Substitutions in a minibinder modelled against a bacterial high molecular weight rubredoxin

An arginine in a loop near the target's C-terminus stands out at this site, since the starting design meets it through nonpolar contact, a salt bridge and backbone hydrogen bonds. The target is a bacterial high molecular weight rubredoxin, possibly one domain of it, and the binder is a 68-residue minibinder. All structures and binding effects here are computed, and however plausible, none has been measured.

Target sequence: MPLDPTTINKIMWSIPNILCLIGSRHEDEWNAMTQSWVTQVAMEPVLVAVSIDTTAVTNRLIKAGGSFSINIWDRTDTRPFVKFSKPATKQGMTLNERPIREGVTGTPIFEEAVAYLECSVWETVACGTHDLFIGEVVDADIVGADGIGDVARMEDTRMKYGGVKRGGH

Starting design: KVDFSKLDDDEFIEYARELASSDDPDLNDEFDELFHYWVRNSDDSDEEMLDALLEILLNGKAEFYLDQ

The two are predicted to dock like this:
Amino acid sequence: MPLDPTTINKIMWSIPNILCLIGSRHEDEWNAMTQSWVTQVAMEPVLVAVSIDTTAVTNRLIKAGGSFSINIWDRTDTRPFVKFSKPATKQGMTLNERPIREGVTGTPIFEEAVAYLECSVWETVACGTHDLFIGEVVDADIVGADGIGDVARMEDTRMKYGGVKRGGH
Amino acid sequence: KVDFSKLDDDEFIEYARELASSDDPDLNDEFDELFHYWVRNSDDSDEEMLDALLEILLNGKAEFYLDQ
Repeated sequence: MPLDPTTINKIMWSIPNILCLIGSRHEDEWNAMTQSWVTQVAMEPVLVAVSIDTTAVTNRLIKAGGSFSINIWDRTDTRPFVKFSKPATKQGMTLNERPIREGVTGTPIFEEAVAYLECSVWETVACGTHDLFIGEVVDADIVGADGIGDVARMEDTRMKYGGVKRGGH
Repeated sequence: KVDFSKLDDDEFIEYARELASSDDPDLNDEFDELFHYWVRNSDDSDEEMLDALLEILLNGKAEFYLDQ
């Protein structure tokens, strides 16, 4: 049977996903990007994977810079996931007017994140429309005042990414 | 077809609400187009419109399809 796009979309949208911001940098070019295709893939070393569209600025910056950050967000603030759906505007130490600092990898860490991971690229796998970046976690902290708490996730929003549907089309 | 660039803020919000509350999936898809249009063309400081669009999204029948 051929794959039905409506069926594929419904199935893929049923899979729970975190919502986070992926930070990246190469030289003077910085970005952060809304992302939901993120998972742990190994325990020793601690490896995480992120799947990023080949056309994204963040894809180019991860390839060039060799690192990325994963910025975990409080579930009550979904504004950034709209704003970081396009290339971010950097002004001083802000991206889209949200304060950042430079992490140990050189990537942006959001001051508002409740937790973060900094990754050094371990392996890159071409997956057609996306590249899978497997990163070794080299720094991490929980910075929320009350611990990590309830983090942002796709199933608590009416935001979707997955299957074969693209936004704004 | 409505030209989004000709809507003032009140018209924009009212049209967004009409699109997001509809049972017609084509109108729900037009809400997604309207929201993406706003994202591409908005000033980063326009938090009141963002809050309005997110409230409309959350309480309506439309979805926002991320384009990462």

The binder's second and third helices face the target's Arg79, Val82 and Lys83, while its C-terminal tail runs alongside target residues Arg158 to Tyr161. Each design is made from, and compared with, the best one so far, called the template.

The first design has aspartate in place of Glu47, a third-helix residue salt-bridged to the target's Arg79, and tyrosine in place of Glu63, a tail residue that lies against the target's Arg158 and Lys160 and pairs with the arginine's charge. The combination is predicted to be helpful and becomes the template. Asp47 keeps its salt bridge, while Tyr63 gives up the charge pairing but still contacts both long side chains, which can suit an aromatic ring. The binder also gains hydrogen bonds to the target's Arg166 and Asp53, so the source of the gain is uncertain.

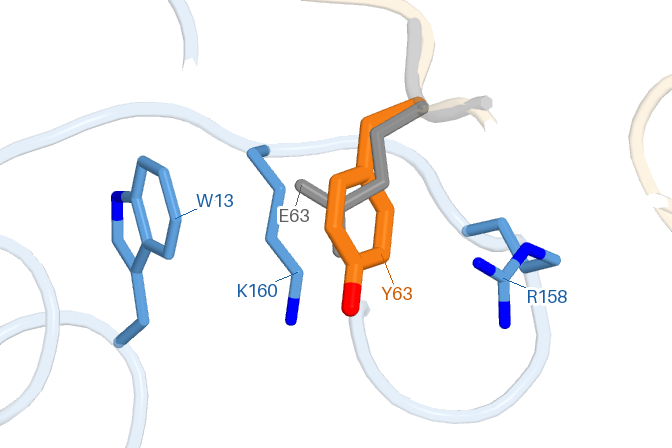
Tyrosine (orange) in place of Glu63 (gray), with the target's Trp13, Arg158 and Lys160 in blue. In every panel, a dashed line is a polar contact in that particular model; a bond that most other predictions lack is treated as absent in the text.

Aspartate in place of Leu27 is combined with lysine in place of Leu58. Leu27, in the second helix, has no lasting target contact, and Leu58, in the third, only grazes target residues Asp156 to Arg158. The calculation shows no clear preference, and the template stays. Asp27 remains uninvolved and Lys58 just brushes Arg158, so these peripheral positions apparently tolerate charge.

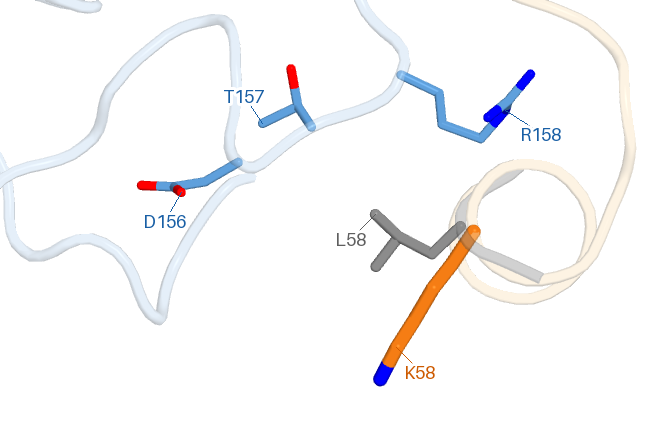
Lysine in place of Leu58, beside the target's Asp156, Thr157 and Arg158.

Another design restores glutamate in place of Asp47, the partner of the target's Arg79, and puts asparagine in place of the marginally engaged Leu58. The result is a predicted gain, and both substitutions are carried forward. Glu47 holds the same salt bridge, and Asn58 hardly reaches the target's Arg158. The contacts do not explain the improvement.

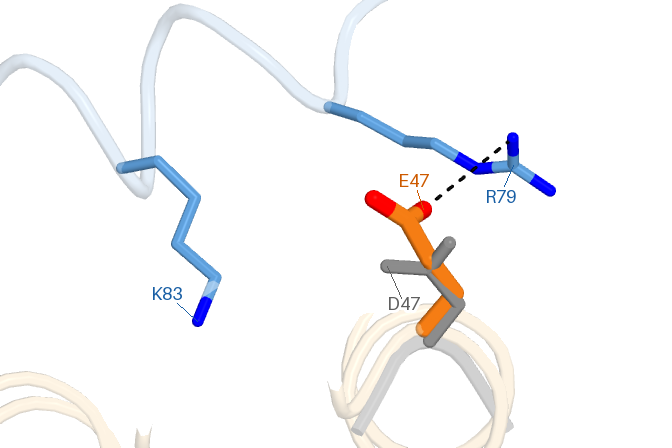
Glutamate in place of Asp47, with the target's Arg79 and Lys83.

Asparagine in place of Asp32 alters a second-helix residue salt-bridged to the target's Arg166. With it comes tyrosine in place of Asp44, a loop residue at the fringe of the target's Lys83, Thr89, Asn96 and Glu97. A large predicted loss follows. Tyr44 settles against Thr89 and Asn96, but Asn32 loses the salt bridge, and other binder contacts with the target's Arg166 and His169 disappear. A loosened hold on the target's C-terminal segment is a likely cause, although the bulky tyrosine may contribute.

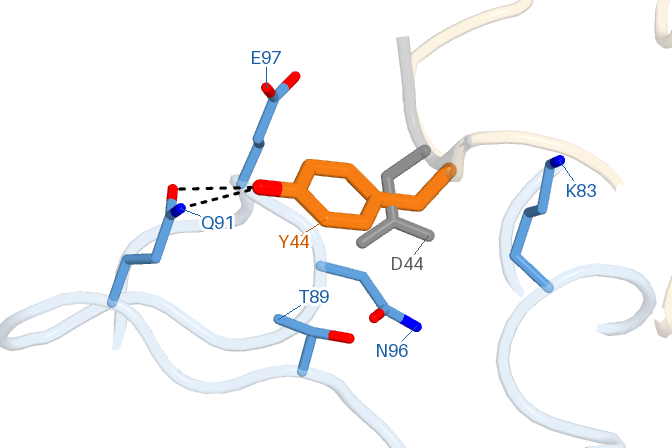
Tyrosine in place of Asp44, among the target's Lys83, Thr89, Gln91, Asn96 and Glu97.

Aspartate in place of Arg40, which skims the target's Lys86 from the second helix, accompanies methionine in place of Phe64. This tail phenylalanine rests on the target's Val82 and Met159, and its backbone bonds to Arg158 and Lys160. The pair is disfavored by the calculation. Asp40 stays marginal, while Met64 keeps the backbone bonds and Val82 but loses Met159. A broad ring probably fills this nonpolar patch better, though the charge reversal at position 40 may also count.

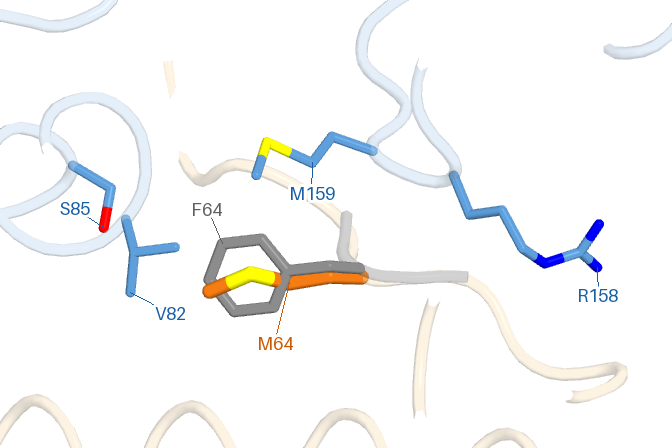
Methionine in place of Phe64, with the target's Val82, Ser85, Arg158 and Met159.

Glutamine in place of Leu54 changes a third-helix contact with the target's Arg79, and tryptophan in place of Gly60 changes a loop residue lying just within reach of Arg158. Together they are predicted to be very harmful. No reliable bound arrangement emerges, so new contacts cannot be described. A polar amide may fit poorly where leucine lay along the arginine, or tryptophan may obstruct a bend that glycine permits.

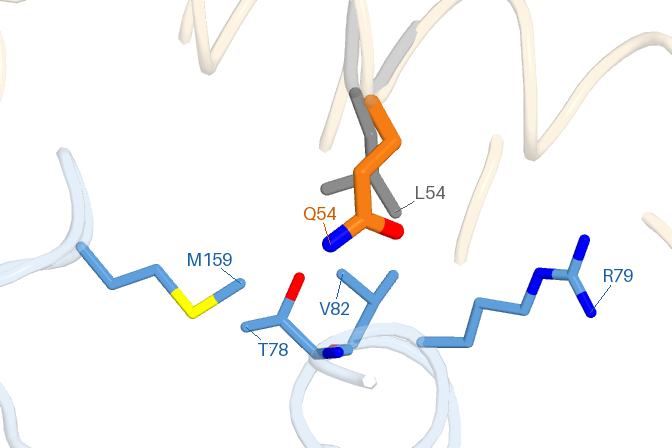
Glutamine in place of Leu54, overlaid on the template's pose, with the target's Thr78, Arg79, Val82 and Met159.

One design carries threonine in place of both Ser45, a loop residue loosely adjoining the target's Glu97, and Ala62, whose backbone bonds to the target's Arg158. The outcome is a predicted loss. Both threonines keep their predecessors' contacts, but the binder's second helix loses links to the target's Arg166 and His169. Branched side chains might shift the loops, although the local contacts offer no explanation.

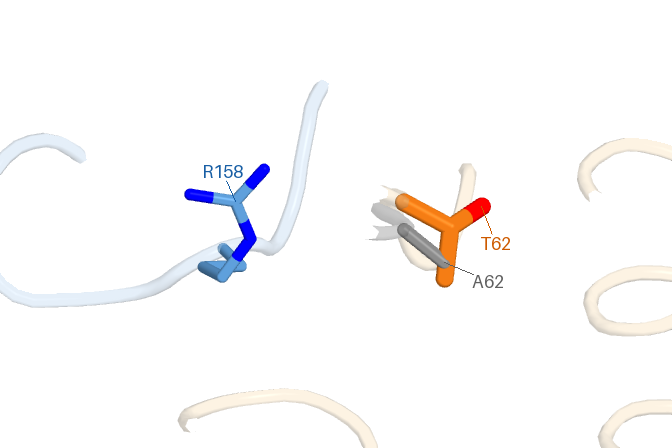
Threonine in place of Ala62, beside the target's Arg158.

Asparagine in place of Asp44 is made alone, at the loop position that lightly touches the target's Lys83, Thr89, Asn96 and Glu97. It is predicted to be harmless, without displacing the template. Asn44 forms a hydrogen bond to Asn96, and contacts around the binder's Tyr63 and Tyr65 rearrange. The negative charge at position 44 thus seems dispensable.

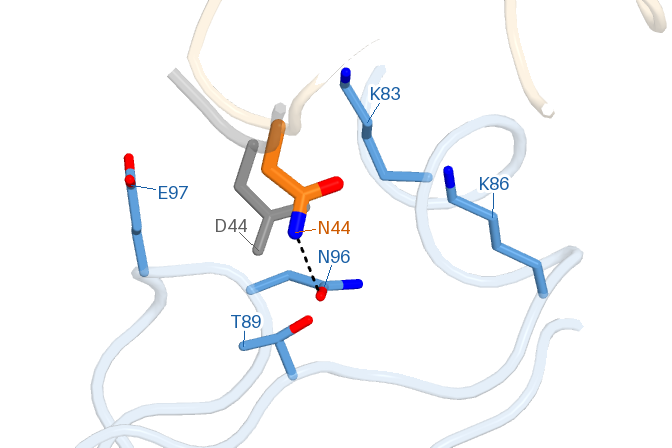
Asparagine in place of Asp44, with the target's Lys83, Lys86, Thr89, Asn96 and Glu97.

Aspartate in place of Trp38 changes a second-helix residue that leans on the target's Lys83. The calculation strongly disfavors it and finds no dependable pose for the complex. Although aspartate could in principle pair with lysine, the large nonpolar ring appears to matter more, perhaps because it also supports the binder's own helices.

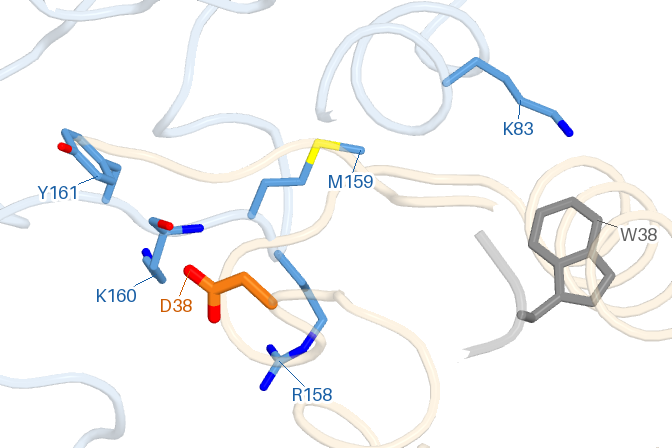
Aspartate in place of Trp38, overlaid on the template's pose, with the target's Lys83 and Arg158 to Tyr161.

Isoleucine is tested in place of Leu66, a tail residue nestled against the target's Thr34, Met154 and Met159, with its backbone bonded to Lys160. Predicted binding is essentially unchanged, and the template stands. Ile66 preserves these contacts and adds the target's Tyr161, while the binder's Tyr65 loses contacts with target residues Arg166 to Gly168. The pocket seems to accept either aliphatic shape.

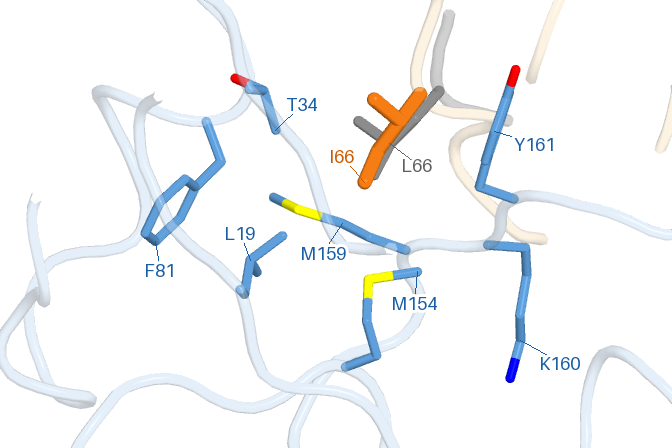
Isoleucine in place of Leu66, with the target's Leu19, Thr34, Phe81, Met154, Met159, Lys160 and Tyr161.

Histidine in place of Asp26, which bonds to the target's His169 from the second helix, is paired with glutamine in place of Tyr65. This tail tyrosine contacts the target's Trp13, Lys160, Arg166 and Gly167 and hydrogen-bonds to Arg166 and Gly168. The design is predicted to be harmful. His26 finds no stable partner, and Gln65 retains only Trp13 and Arg166. The smaller surface of glutamine is a plausible reason, though the substitutions are not separated.

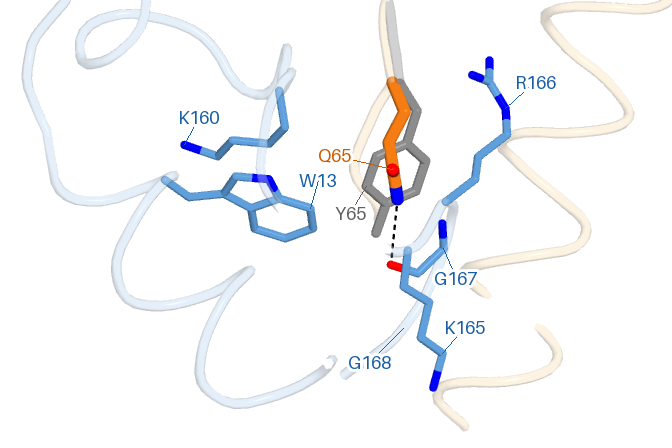
Glutamine in place of Tyr65, with the target's Trp13, Lys160 and Lys165 to Gly168.

Alanine in place of Pro25 and glutamate in place of Asp26 both alter second-helix residues that contact the target's His169. The predicted effect is neutral, so neither is kept. Ala25 still touches the histidine, whereas Glu26 loses the hydrogen bond. That bond therefore looks expendable, which points toward Gln65 as the cause of the preceding loss.

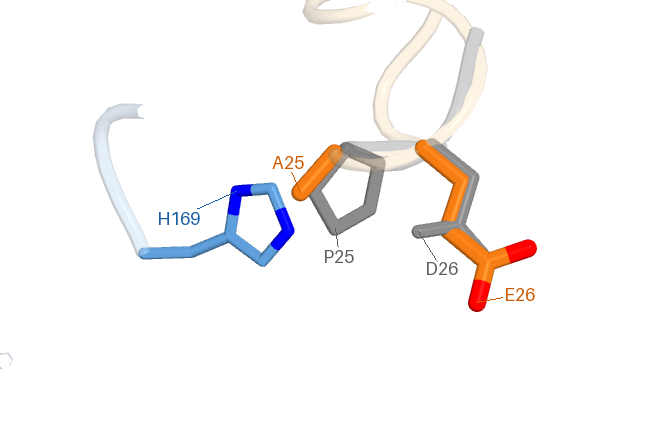
Alanine and glutamate in place of Pro25 and Asp26, beside the target's His169.

Leucine in place of Gln68 changes the binder's C-terminal residue, which contacts the target's Thr34 and Tyr161 and hydrogen-bonds to Gln35, Ser36 and Asp53. This substitution is favored by the calculation and enters the template. Leu68 sits against Thr34, Gln35, Ser85 and Tyr161, its backbone bonds to the target's Arg166, and the neighboring Leu66 also reaches Tyr161. Nonpolar contact here apparently outweighs the glutamine's hydrogen bonds, as well as the contacts with the target's His169 that vanish.

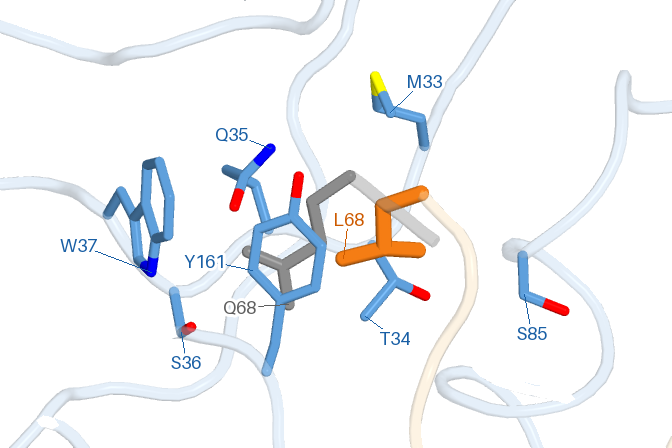
Leucine in place of Gln68, with the target's Met33 to Trp37, Ser85 and Tyr161.

Glutamate in place of Tyr63 and glutamine in place of Leu68 restore the starting residues, at positions that contact the target's Arg158 and Lys160 and its Thr34, Gln35, Ser85 and Tyr161, respectively. The predicted loss is large. Glu63 regains its salt bridge to Arg158, but Gln68 touches only the target's Met33 and Gln35. Losing the leucine's fit probably accounts for part of the drop, and the share of position 63 is unresolved.

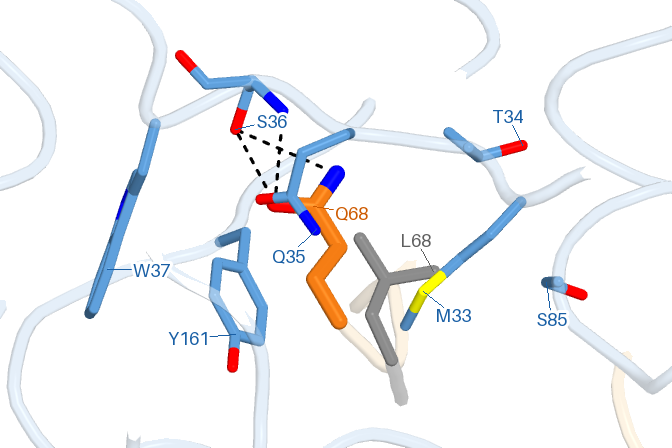
Glutamine in place of Leu68, with the target's Met33 to Trp37, Ser85 and Tyr161.

Glutamate in place of Leu57 puts an acid where the third helix lies against the target's Arg158. This is predicted to be harmful. Glu57 keeps the contact and bonds to the arginine through its backbone, but forms no salt bridge. The position probably faces the nonpolar stem of the arginine, where an unpaired charge is costly.

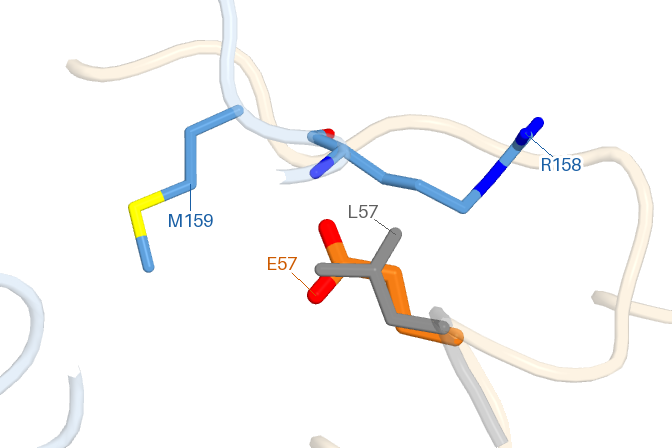
Glutamate in place of Leu57, with the target's Arg158 and Met159.

Aspartate in place of Tyr63 changes the tail residue lying across the target's Arg158 and Lys160. The calculation rates it about level with the template, which is retained. Asp63 forms a salt bridge to Arg158 and still touches Lys160, while the binder's Phe64 loses contact with the target's Val82. Charge pairing can apparently stand in for the ring, so position 63 need not be aromatic.

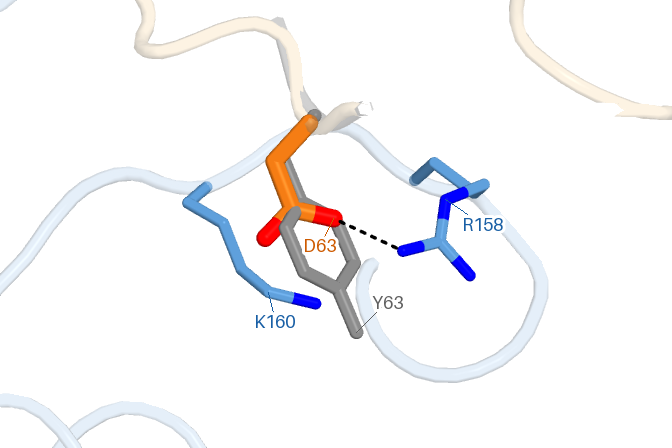
Aspartate in place of Tyr63, with the target's Arg158 and Lys160.

Tryptophan in place of Phe35, the second-helix residue covering the target's Val82, is combined with leucine in place of Tyr63, beside the target's Arg158 and Lys160. This gives a predicted loss. Both new residues keep the same partners, but the binder's Asp44 moves close to the like-charged Glu97 of the target. Tryptophan may be too bulky, or leucine, lacking both ring and charge, may suit the basic pair less well.

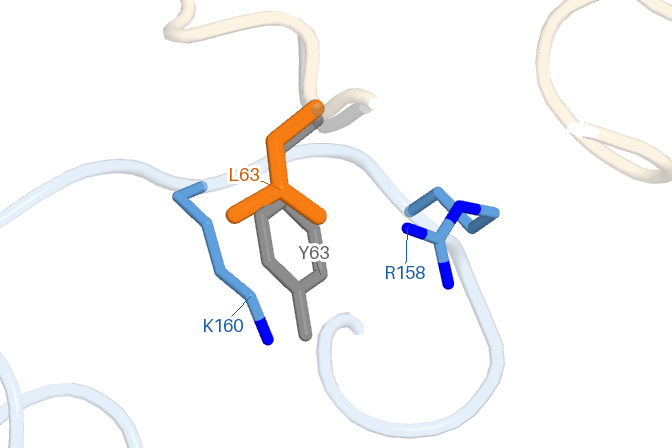
Leucine in place of Tyr63, with the target's Arg158 and Lys160.

Methionine in place of Phe35, again at the target's Val82, comes with glycine in place of Ser45, a loop residue with no persistent contact in this template. The pair is predicted to be harmless but brings no gain. Met35 only grazes Val82, and Gly45 brushes the target's Lys83 and Glu97. Close contact from position 35 seems not to be essential, unless the glycine compensates.

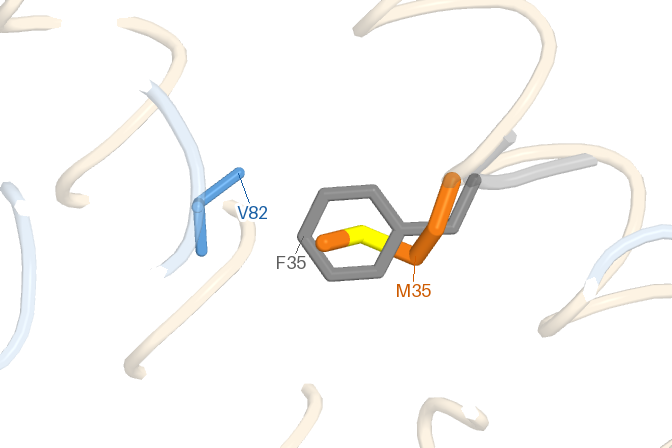
Methionine in place of Phe35, beside the target's Val82.

The best design overall has asparagine in place of Leu58, tyrosine in place of Glu63 and leucine in place of Gln68. It is strongly favored over the starting design by the calculation, and its interface is modelled with confidence.

Final design: KVDFSKLDDDEFIEYARELASSDDPDLNDEFDELFHYWVRNSDDSDEEMLDALLEILNNGKAYFYLDL

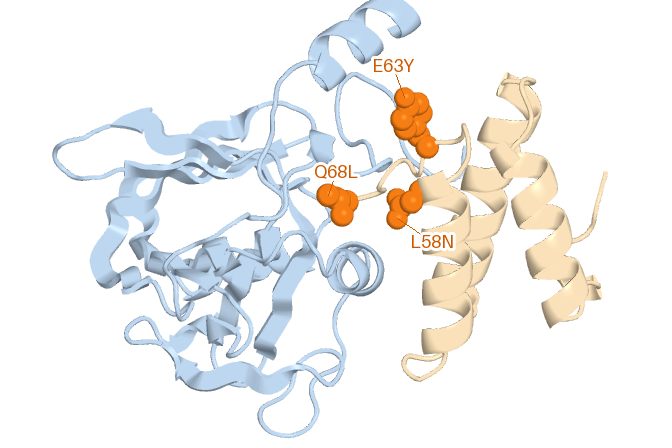
The final complex, with the target in pale blue, the binder in pale orange and the side chains that differ from the start as orange spheres.

The predictions favor a binder whose tail pairs backbone to backbone with the target's Arg158 and Lys160 and presents large, mostly nonpolar side chains. These are phenylalanine at position 64 for the target's Val82 and Met159, tyrosine at 65 for Trp13 and Lys160, leucine or isoleucine at 66 for Met154 and Met159, and leucine at 68 for Thr34 and Tyr161. Position 63 accepts tyrosine or aspartate. In the helices, the favored design keeps Trp38, lays Leu50 and Leu54 against the target's Arg79 and Leu57 against Arg158, and directs Glu47 and Asp51 at Arg79 and Asp29 and Asp32 at the target's basic C-terminal segment.

Single substitutions argue for avoiding aspartate at binder position 38, glutamate at 57 and glutamine at 68. Paired substitutions suggest, less firmly, keeping Asp32, Leu54, Phe64 and Tyr65 and avoiding added bulk at 35, 44, 60 and 62. Acids are favored where they can reach the target's charged groups, but a nearby arginine or lysine is not reason enough to replace a nonpolar contact.